Side chains at an antibody interface with a putative gamma-glutamylcyclotransferase

We begin with an antibody Fv modelled against a putative gamma-glutamylcyclotransferase from a Bacteroidales bacterium, its heavy chain (HC) and light chain (LC) both reaching the target. Every structure and every statement about binding here comes from computation rather than measurement.

Target: MMLHKVFVYGSLIKRQTQQELFGVNLPVYSKAVIKDWVLIKDKDYPYIMPSDGKSVQGSVVHLTPEQLEKADQWEDVPNVYQREKVTVRTTDGSFFNVWAYTRRNPS

Starting design: VH: EVQLVESGGGLVQPGGSLRLSCAASGFTYSLYLMHWVRQAPGKGLEWVAKINRDLGTTYYADSVKGRFTISADTSKNTAYLQMNSLRAEDTAVYYCSRQKLIRGEHGLHYWGQGTLVTVSS VL: DIQMTQSPSSLSASVGDRVTITCRASQDIDSFLAWYQQKPGKAPKLLIYSASSLRSGVPSRFSGSRSGTDFTLTISSLQPEDFATYYCQQVDFFSPLTFGQGTKVEIK

Co-folded model of the target and the binder:
């Protein structure tokens, strides 16, 4: 079974959301940072977008293909968020190319 | 076209049982919660129960706990409400409703037409 | 248990009037509140989700706002098709739900 690495920084990091979407708590693979992105907190809908010199703190989790499909639906992909590959640095200094939910052109 | 169709309402005696069905069609979005909401004649809306179809997680209003059971059949895209030990105060139009499980969309998005349950001797 | 206190229980208004309906939560519910319209013999219709977000296809004369635990539905200029009963609802993904008692808007 293939697992997808996903950088989570908003609602998907929360235990309650994970329980309602997946029925399980997701182990954190590592805390991580994404460089040249900024977190925008607009009411109840945080998102990230590119921003030179900024960074976003979050965590990497592993999702099955079924869990990734549920996360896509929760994030209303592609209508509200996009899912794209990004490079993150984990706490041990390693770099990973992982999925993230982003809004490059928020309206 | 997106539709929710309730069925199974009718006249039943106090202490009796009835099973309501809610058939869904035309939906492309699969991550959702199914709800039952009732409305007694001339009264307001009262939430009854909800189920996460995929996980089977259920929640009930206190007024029906232990008497009603919500369930879902994913192969038929149908939700059910098994109502036991019915009382006169359970008389109402029963609506099914579908709530999208989407971050930031707090509301019951889709509603059926309702099915009448009358509990009377 | 969360209680939703809706007021007024009824009101009379004329076409063109500005109508304001309020709903108070017994505790903090964040923006997890919806507003519904219901016409006689019909199912409720979602107007506003997440306290202030207008559902697609709902006329812009409808608006919602929040101040702490107080929520307001406003109809800026009442139209003939707006005579109905309106309900607020505390609605969260992860807990039981509660409706307000309803507000009947009648023609004057």
């Amino acid at each position: 079974m293939m697992l997808h690495k996903v950088f989570v920084y908003g609602s998907l990091i929360k235990r309650q959301t994970q329980q309602e979407l997946f029925g399980v708590n997701l182990p954190v693979y590592s805390k991580a940072v994404i460089k040249d992105w900024v977190l925008i907190k607009d009411k109840d809908y945080p998102y990230i977008m590119p921003s030179d010199g900024k960074s976003v703190q979050g965590s990497v989790v592993h999702l099955t293909p079924e869990q990734l499909e549920k996360a896509d639906q929760w994030e209303d992909v592609p209508n509200v968020y996009q899912r794209e590959k990004v490079t993150v640095r984990t706490t041990d200094g390693s770099f990973f190319n992982v999925w993230a939910y982003t809004r490059r052109n928020p309206s | 076209e997106v539709q929710l169709v309730e069925s199974g309402g009718g006249l039943v005696q106090p202490g009796g049982s009835l099973r309501l069905s809610c058939a869904a069609s035309g939906f492309t979005y699969s991550l959702y919660l199914m709800h039952w909401v009732r409305q007694a004649p001339g009264k307001g809306l009262e939430w009854v129960a909800k189920i996460n179809r995929d996980l089977g997680t259920t929640y009930y209003a206190d007024s029906v706990k232990g008497r009603f059971t919500i369930s879902a059949d994913t192969s038929k895209n149908t939700a059910y409400l098994q109502m036991n030990s019915l009382r006169a105060e359970d008389t109402a139009v029963y609506y099914c409703s579908r709530q999208k499980l989407i971050r930031g969309e707090h509301g019951l998005h889709y509603w059926g037409q309702g099915t009448l349950v009358t509990v009377s001797s | 248990d969360i209680q939703m206190t809706q007021s007024p229980s009824s009101l009379s208004a004329s076409v063109g009037d500005r109508v304001t309906i309020t709903c108070r939560a017994s505790q903090d519910i964040d923006s997890f509140l919806a507003w519904y319209q219901q016409k006689p013999g019909k199912a409720p219709k979602l107007l506003i989700y997440s306290a202030s977000s207008l559902r697609s296809g709902v006329p812009s004369r409808f608006s919602g706002s929040r101040s702490g635990t107080d929520f307001t539905l406003t109809i800026s200029s009442l139209q003939p098709e707006d005579f109905a009963t309106y309900y607020c609802q505390q609605v969260d993904f992860f807990s039981p739900l509660t409706f307000g008692q309803g507000t009947k808007v009648e023609i004057k």

Numbering runs sequentially along each chain, and residues without an HC or LC label belong to the target. The Fv sits across two helical stretches, one around E20 and the other around Q73 and W74. HC CDR1 lies against Q73, and HC CDR2 against E20, F22 and G23. From HC CDR3, HC R103 reaches in among S11, Y45, W74 and Y81 and forms a salt bridge with E75. In LC CDR3, LC F93 rests on W74, and LC F94 on Q16, T17 and E20. Each mutant is made from the running best, initially this design, and compared with it.

The first mutant, HC S30->D/HC R103->A, is predicted to be very harmful. The serine hydrogen-bonded to Q73, while the arginine supplied a salt bridge, aromatic packing and hydrogen bonds to Y81 and the backbone of P46 and W74. The mutant cannot be placed on the target with confidence. Losing the arginine is the likelier cause, but this pair cannot separate the two.

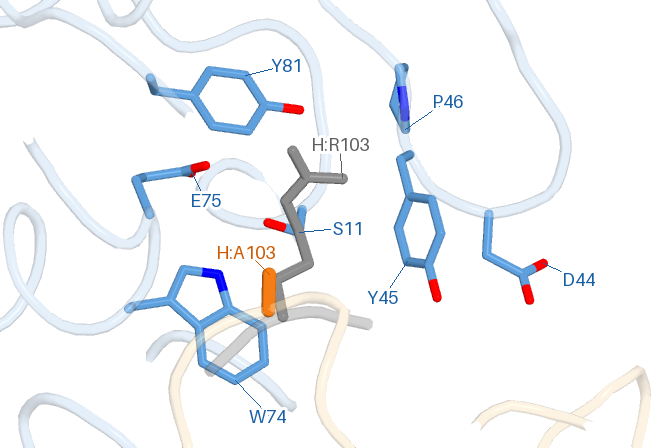
HC R103->A laid onto the earlier pose near Y45, W74, E75 and Y81, with the old side chain gray, the new one orange and target residues blue. The close-ups each come from a single predicted structure, whose polar contacts are dashed; the text follows the consensus of the predictions, so the two can differ.

With HC R103->L alone, predicted binding is far weaker, and again no reliable pose emerges. Leucine offers a greasy surface to the aromatic rings, but it is shorter and can neither pair with E75 nor hydrogen-bond to Y81. Hydrophobic bulk, it seems, is not enough for this site.

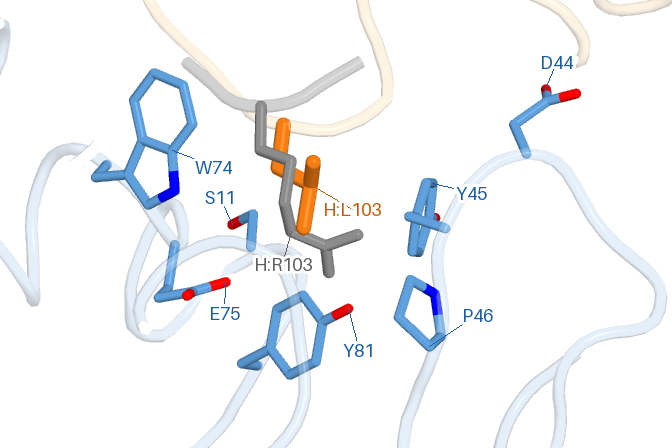
HC R103->L among the target's S11, Y45, W74, E75 and Y81.

HC L55->V, in CDR2, is predicted to be helpful. Leucine lay across E20, F22 and G23, whereas valine touches only G23. Meanwhile CDR3 adjusts: HC I102 gains packing with Q73 and HC R103 with E75, and HC H106 replaces HC G104 in hydrogen-bonding to Y45. Perhaps the smaller side chain lets the Fv settle more comfortably, since its own contacts do not explain the gain. This becomes the running best.

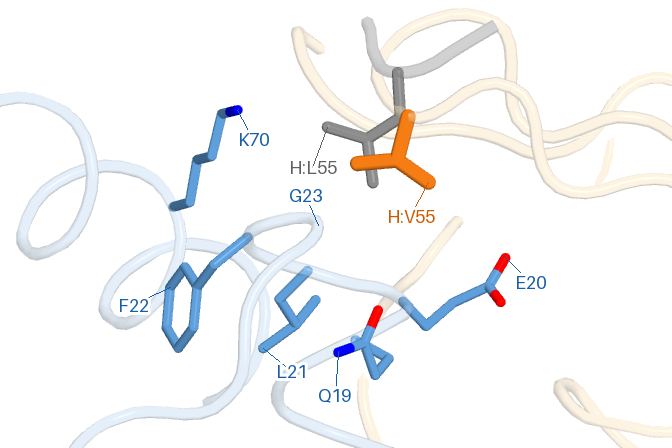
HC L55->V beside the target's E20, F22 and G23.

Predicted binding is weaker for LC F93->E. Glutamate still lies against W74, but HC R103 loses its packing with E75 and HC H106 its bond to Y45. A carboxylate is probably a poor substitute for a ring against tryptophan, especially on a target surface that already carries several acids.

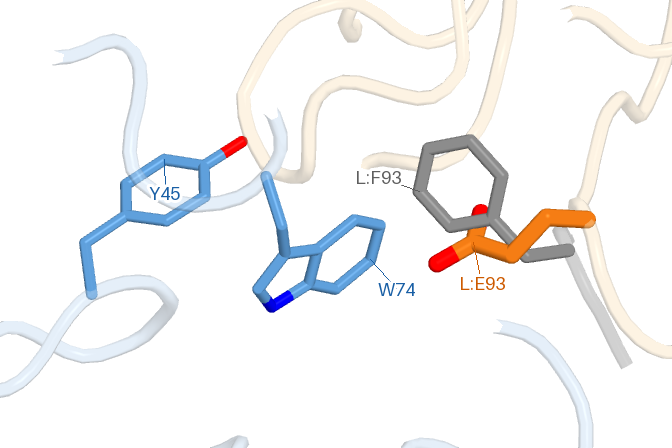
LC F93->E with the target's Y45 and W74.

The pair HC R103->M/LC F93->D is predicted to do great harm, leaving no dependable pose. Methionine is long and flexible like arginine but has no charge for E75, and aspartate removes the ring that rested on W74. Different substitutions at each position have already hurt on their own, so both may contribute.

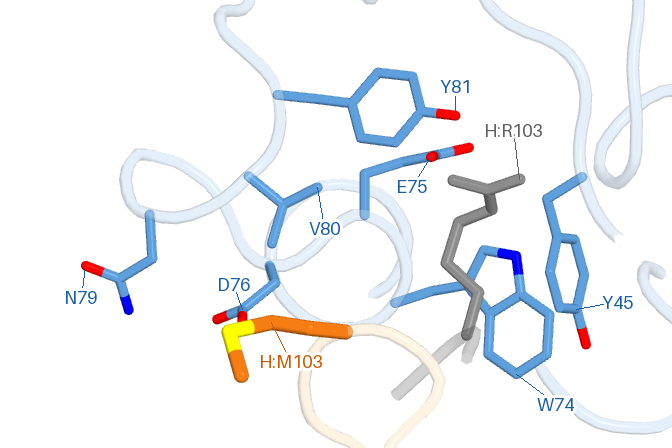
HC R103->M laid onto the earlier pose near the target's Y45, W74, E75 and Y81.

Next door in the light chain, LC F94->T weakens predicted binding. Phenylalanine spanned Q16, T17 and E20, and threonine reaches only Q16. LC F93 picks up contact with E20, while HC I102 loses Q73. The inference is that it takes a broad side chain to cover this face of the helix.

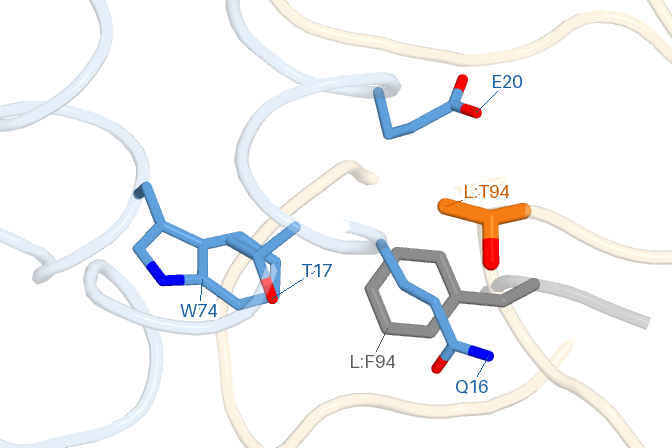
LC F94->T against the target's Q16, T17 and E20.

HC D54->N is predicted to be harmless, with no clear benefit. The aspartate only grazed K70, whereas asparagine hydrogen-bonds to K70 and to the backbone of L21. HC T57 and HC Y59 gain contacts with E20, and LC F94 a bond to Q16, though HC L101 loses E20. New hydrogen bonds may do little more than replace bonds to water. We keep the aspartate.

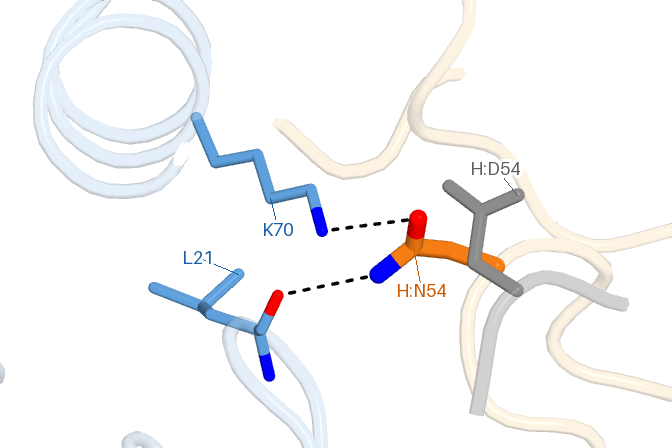
HC D54->N near the target's L21 and K70.

For HC L33->Y/LC F93->H, predicted binding is stronger. In CDR1, leucine hardly reached E20, and the longer tyrosine hydrogen-bonds to it. Histidine keeps a ring against W74. HC T57 also bonds to E20, and HC D54 forms a salt bridge with K70, albeit close to the like-charged E66. HC L101 loses its packing with E20, HC R103 its packing with E75, and HC H106 its bond to Y45. Surrounding E20 with hydroxyl groups plausibly helps, but neither substitution can be credited alone. Both enter the running best.

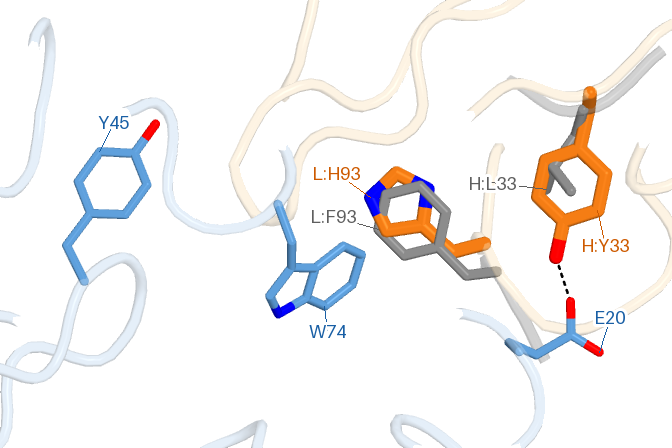
HC L33->Y and LC F93->H with the target's E20, Y45 and W74.

The mutant HC Y33->N/HC L101->I is predicted to be harmful. Isoleucine preserves the leucine's packing on W74 and its backbone bond to Q73, but asparagine makes no lasting contact with the target. HC N52 also loses a bond to E20, and HC L31 its packing on L21. That points toward asparagine being too short to reach E20, though the isoleucine may play a part.

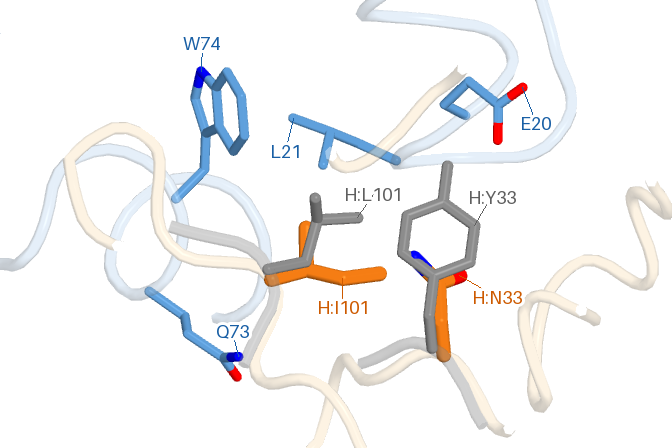
HC Y33->N and HC L101->I near the target's E20, L21, Q73 and W74.

Two substitutions in CDR3, HC I102->T/HC G104->S, leave predicted binding about the same. Isoleucine packed against Q73 and D76, while threonine only brushes Q73 and W74. Serine hydrogen-bonds to D76, where glycine had bonded to Y45 through its backbone. The new polar contact may offset the lost packing, or both changes may be mild. Neither is carried forward.

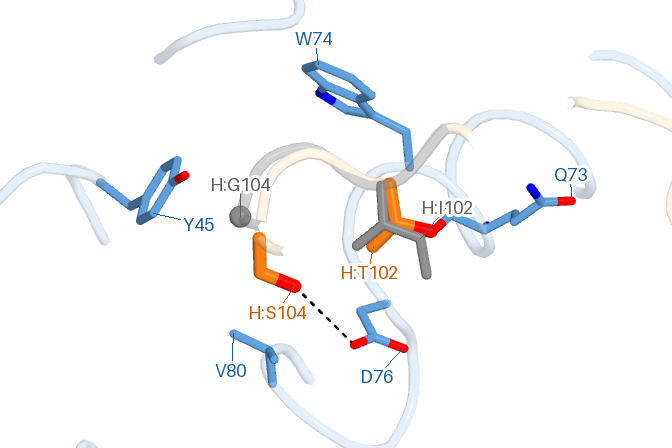
HC I102->T and HC G104->S near the target's Y45, Q73, W74 and D76.

Predicted binding falls sharply with HC R103->G/LC H93->D, and the model finds no pose it can trust. Glycine leaves nothing to sit among Y45, W74 and Y81 or to pair with E75, and aspartate again removes the ring beside W74. The blame cannot be divided, but every uncharged replacement for the arginine so far has ended this way.

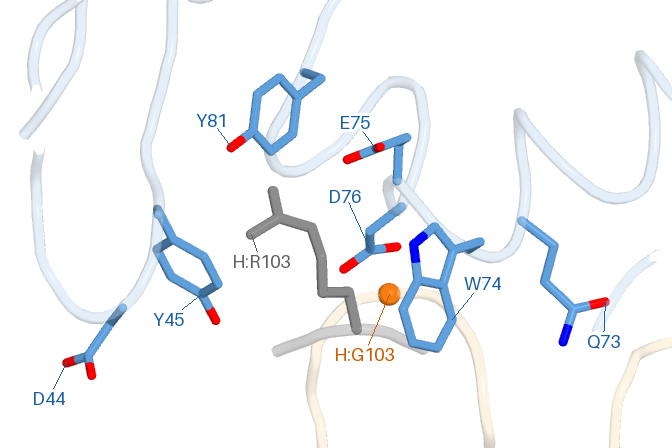
HC R103->G laid onto the earlier pose near the target's Y45, W74, E75 and Y81.

HC L101->Y is predicted to be strongly harmful. Leucine packed on W74 and bonded to Q73 through its backbone. Tyrosine touches more of the target, E20 and L21 as well as W74, yet that backbone bond disappears, as do the bonds from HC T57 to E20 and from HC R103 to D44. The ring is probably too bulky for the space between the helices and displaces its neighbours.

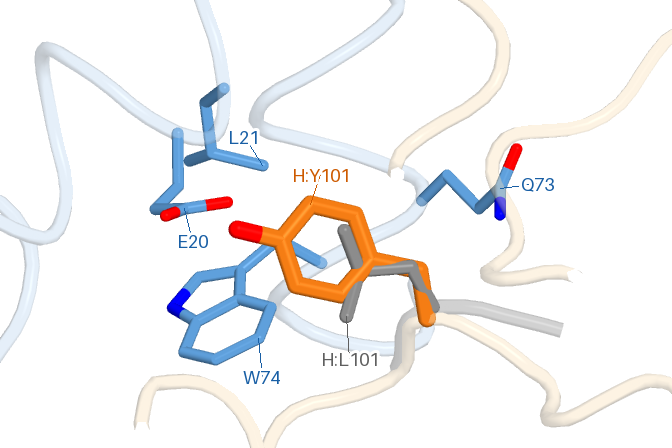
HC L101->Y among the target's E20, L21, Q73 and W74.

With HC L31->Y/HC Y33->K, predicted binding is weaker. The new tyrosine keeps the leucine's contacts with K70 and Q73 and trades L21 for packing and a hydrogen bond with E69. Lysine turns the hydrogen bond to E20 into a salt bridge. However, HC T57 lets go of E20, and HC S30 loses a bond to Q73. Attractive new pairings may not repay the disturbance around them, and either substitution could be responsible.

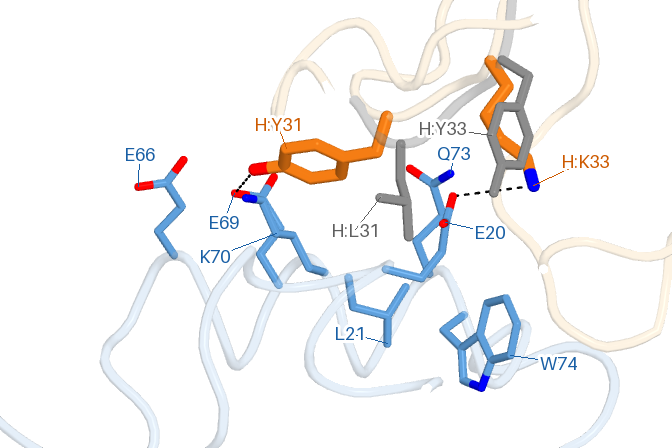
HC L31->Y and HC Y33->K near the target's E20, L21, E69, K70 and Q73.

LC H93->W is predicted to be harmful. Tryptophan packs on W74 just as histidine did, but the neighbouring LC F94 loses both T17 and W74. The double ring seems to crowd that neighbour, which suggests a size limit at this position.

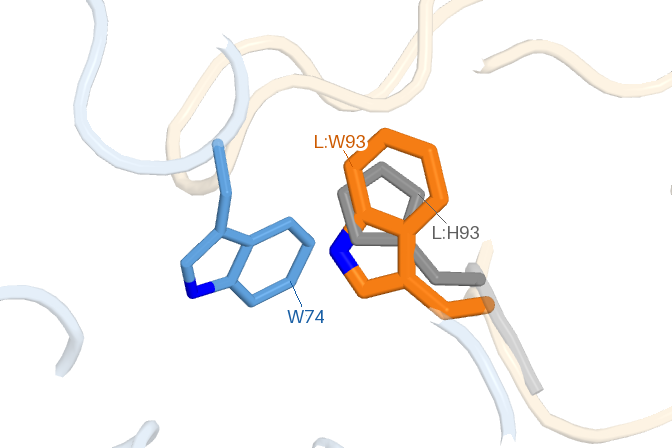
LC H93->W against the target's W74.

Much weaker binding is predicted for HC Y33->V/HC G104->K. Valine cannot make the tyrosine's bond to E20 and has no steady partner. Lysine packs on Y45 and V80 in place of the glycine's backbone bond to Y45, but brings its charge close to the target's own R103. HC L101 also loses its bond to Q73. Both the lost hydrogen bond and the repulsion could contribute.

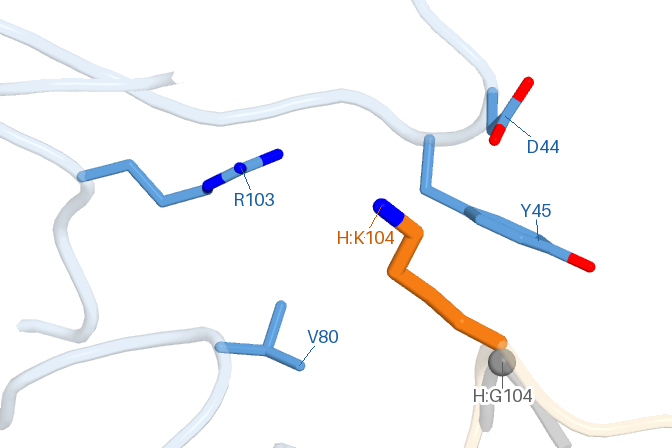
HC G104->K near the target's D44, Y45, V80 and R103.

HC R103->K is predicted to be helpful. Lysine keeps the salt bridge with E75, the hydrogen bonds to Y81 and the W74 backbone, and the packing among the three rings. It gives up the arginine's bond to D44, adds packing on E75, and takes over the backbone bond to Y45 from HC G104. HC H106 regains Y45, and LC S31 and LC F32 now engage D44. What the site appears to need is a positive charge on a long chain, and the slimmer tip may let the neighbouring loops close in. This is the new running best.

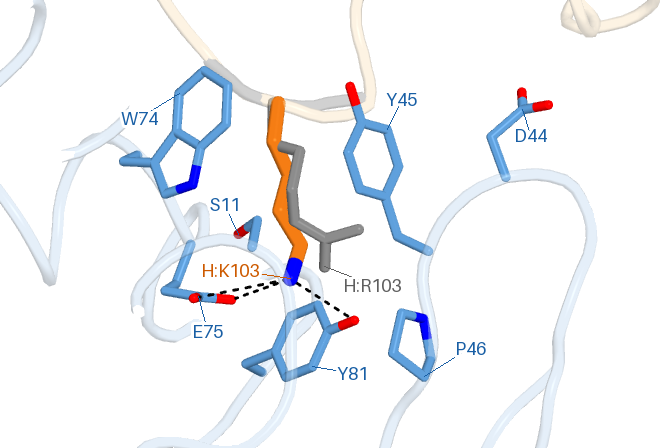
HC R103->K among the target's D44, Y45, W74, E75 and Y81.

HC I102->G makes predicted binding far weaker. Isoleucine packed on D76, and glycine merely skims W74. HC K103 gains a bond to S11 but loses the one to Y45, and HC Y59 loses E20. Threonine, in a double mutant, gave up the D76 packing without evident cost, so that contact is unlikely to be the whole explanation. A branched side chain may hold CDR3 in shape where glycine lets it flex.

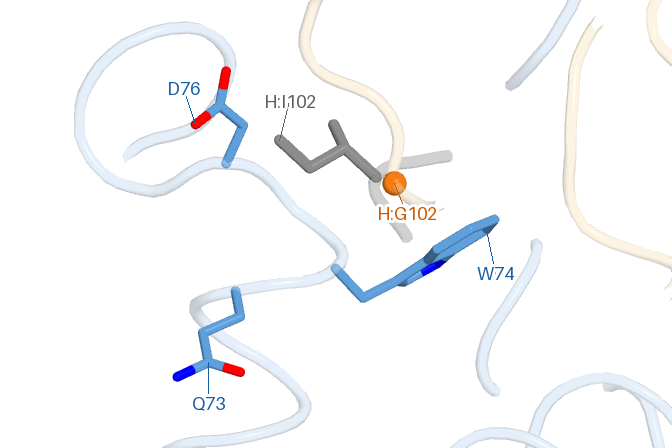
HC I102->G near the target's Q73, W74 and D76.

The best design overall therefore carries HC L33->Y/HC L55->V/HC R103->K/LC F93->H. Its modelled interface is confident, and its predicted binding is far stronger than that of the starting design.

Final design: VH: EVQLVESGGGLVQPGGSLRLSCAASGFTYSLYYMHWVRQAPGKGLEWVAKINRDVGTTYYADSVKGRFTISADTSKNTAYLQMNSLRAEDTAVYYCSRQKLIKGEHGLHYWGQGTLVTVSS VL: DIQMTQSPSSLSASVGDRVTITCRASQDIDSFLAWYQQKPGKAPKLLIYSASSLRSGVPSRFSGSRSGTDFTLTISSLQPEDFATYYCQQVDHFSPLTFGQGTKVEIK

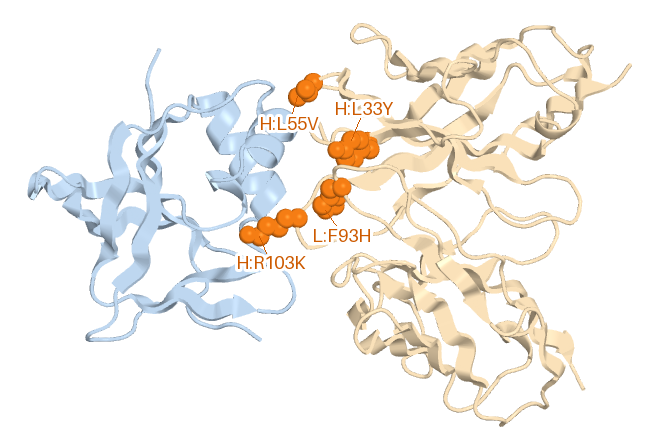
The whole final complex, with the target pale blue, the binder pale orange and the side chains that differ from the start as orange spheres.

So what does this target want? Above all, the predictions favor a long, positive side chain at HC 103, lysine ahead of arginine, lying among Y45, W74 and Y81 and paired with E75. They favor neutral hydrogen-bonding groups around E20, from HC Y33, HC N52, HC T57 and HC Y59, although the tyrosine at HC 33 was never tested alone. W74 and the helix bearing E20 suit a leucine-sized residue at HC 101, a modest ring at LC 93 and phenylalanine at LC 94. A branched residue is favored at HC 102, and valine over leucine at HC 55.

The predictions argue against an uncharged residue at HC 103, glycine at HC 102, tyrosine at HC 101, an acid or tryptophan at LC 93, and shrinking LC 94 to threonine. Less certainly, they disfavor short side chains at HC 33 and lysine at HC 104. Throughout, they favor side chains that fit without displacing their neighbours over those that simply touch more of the target.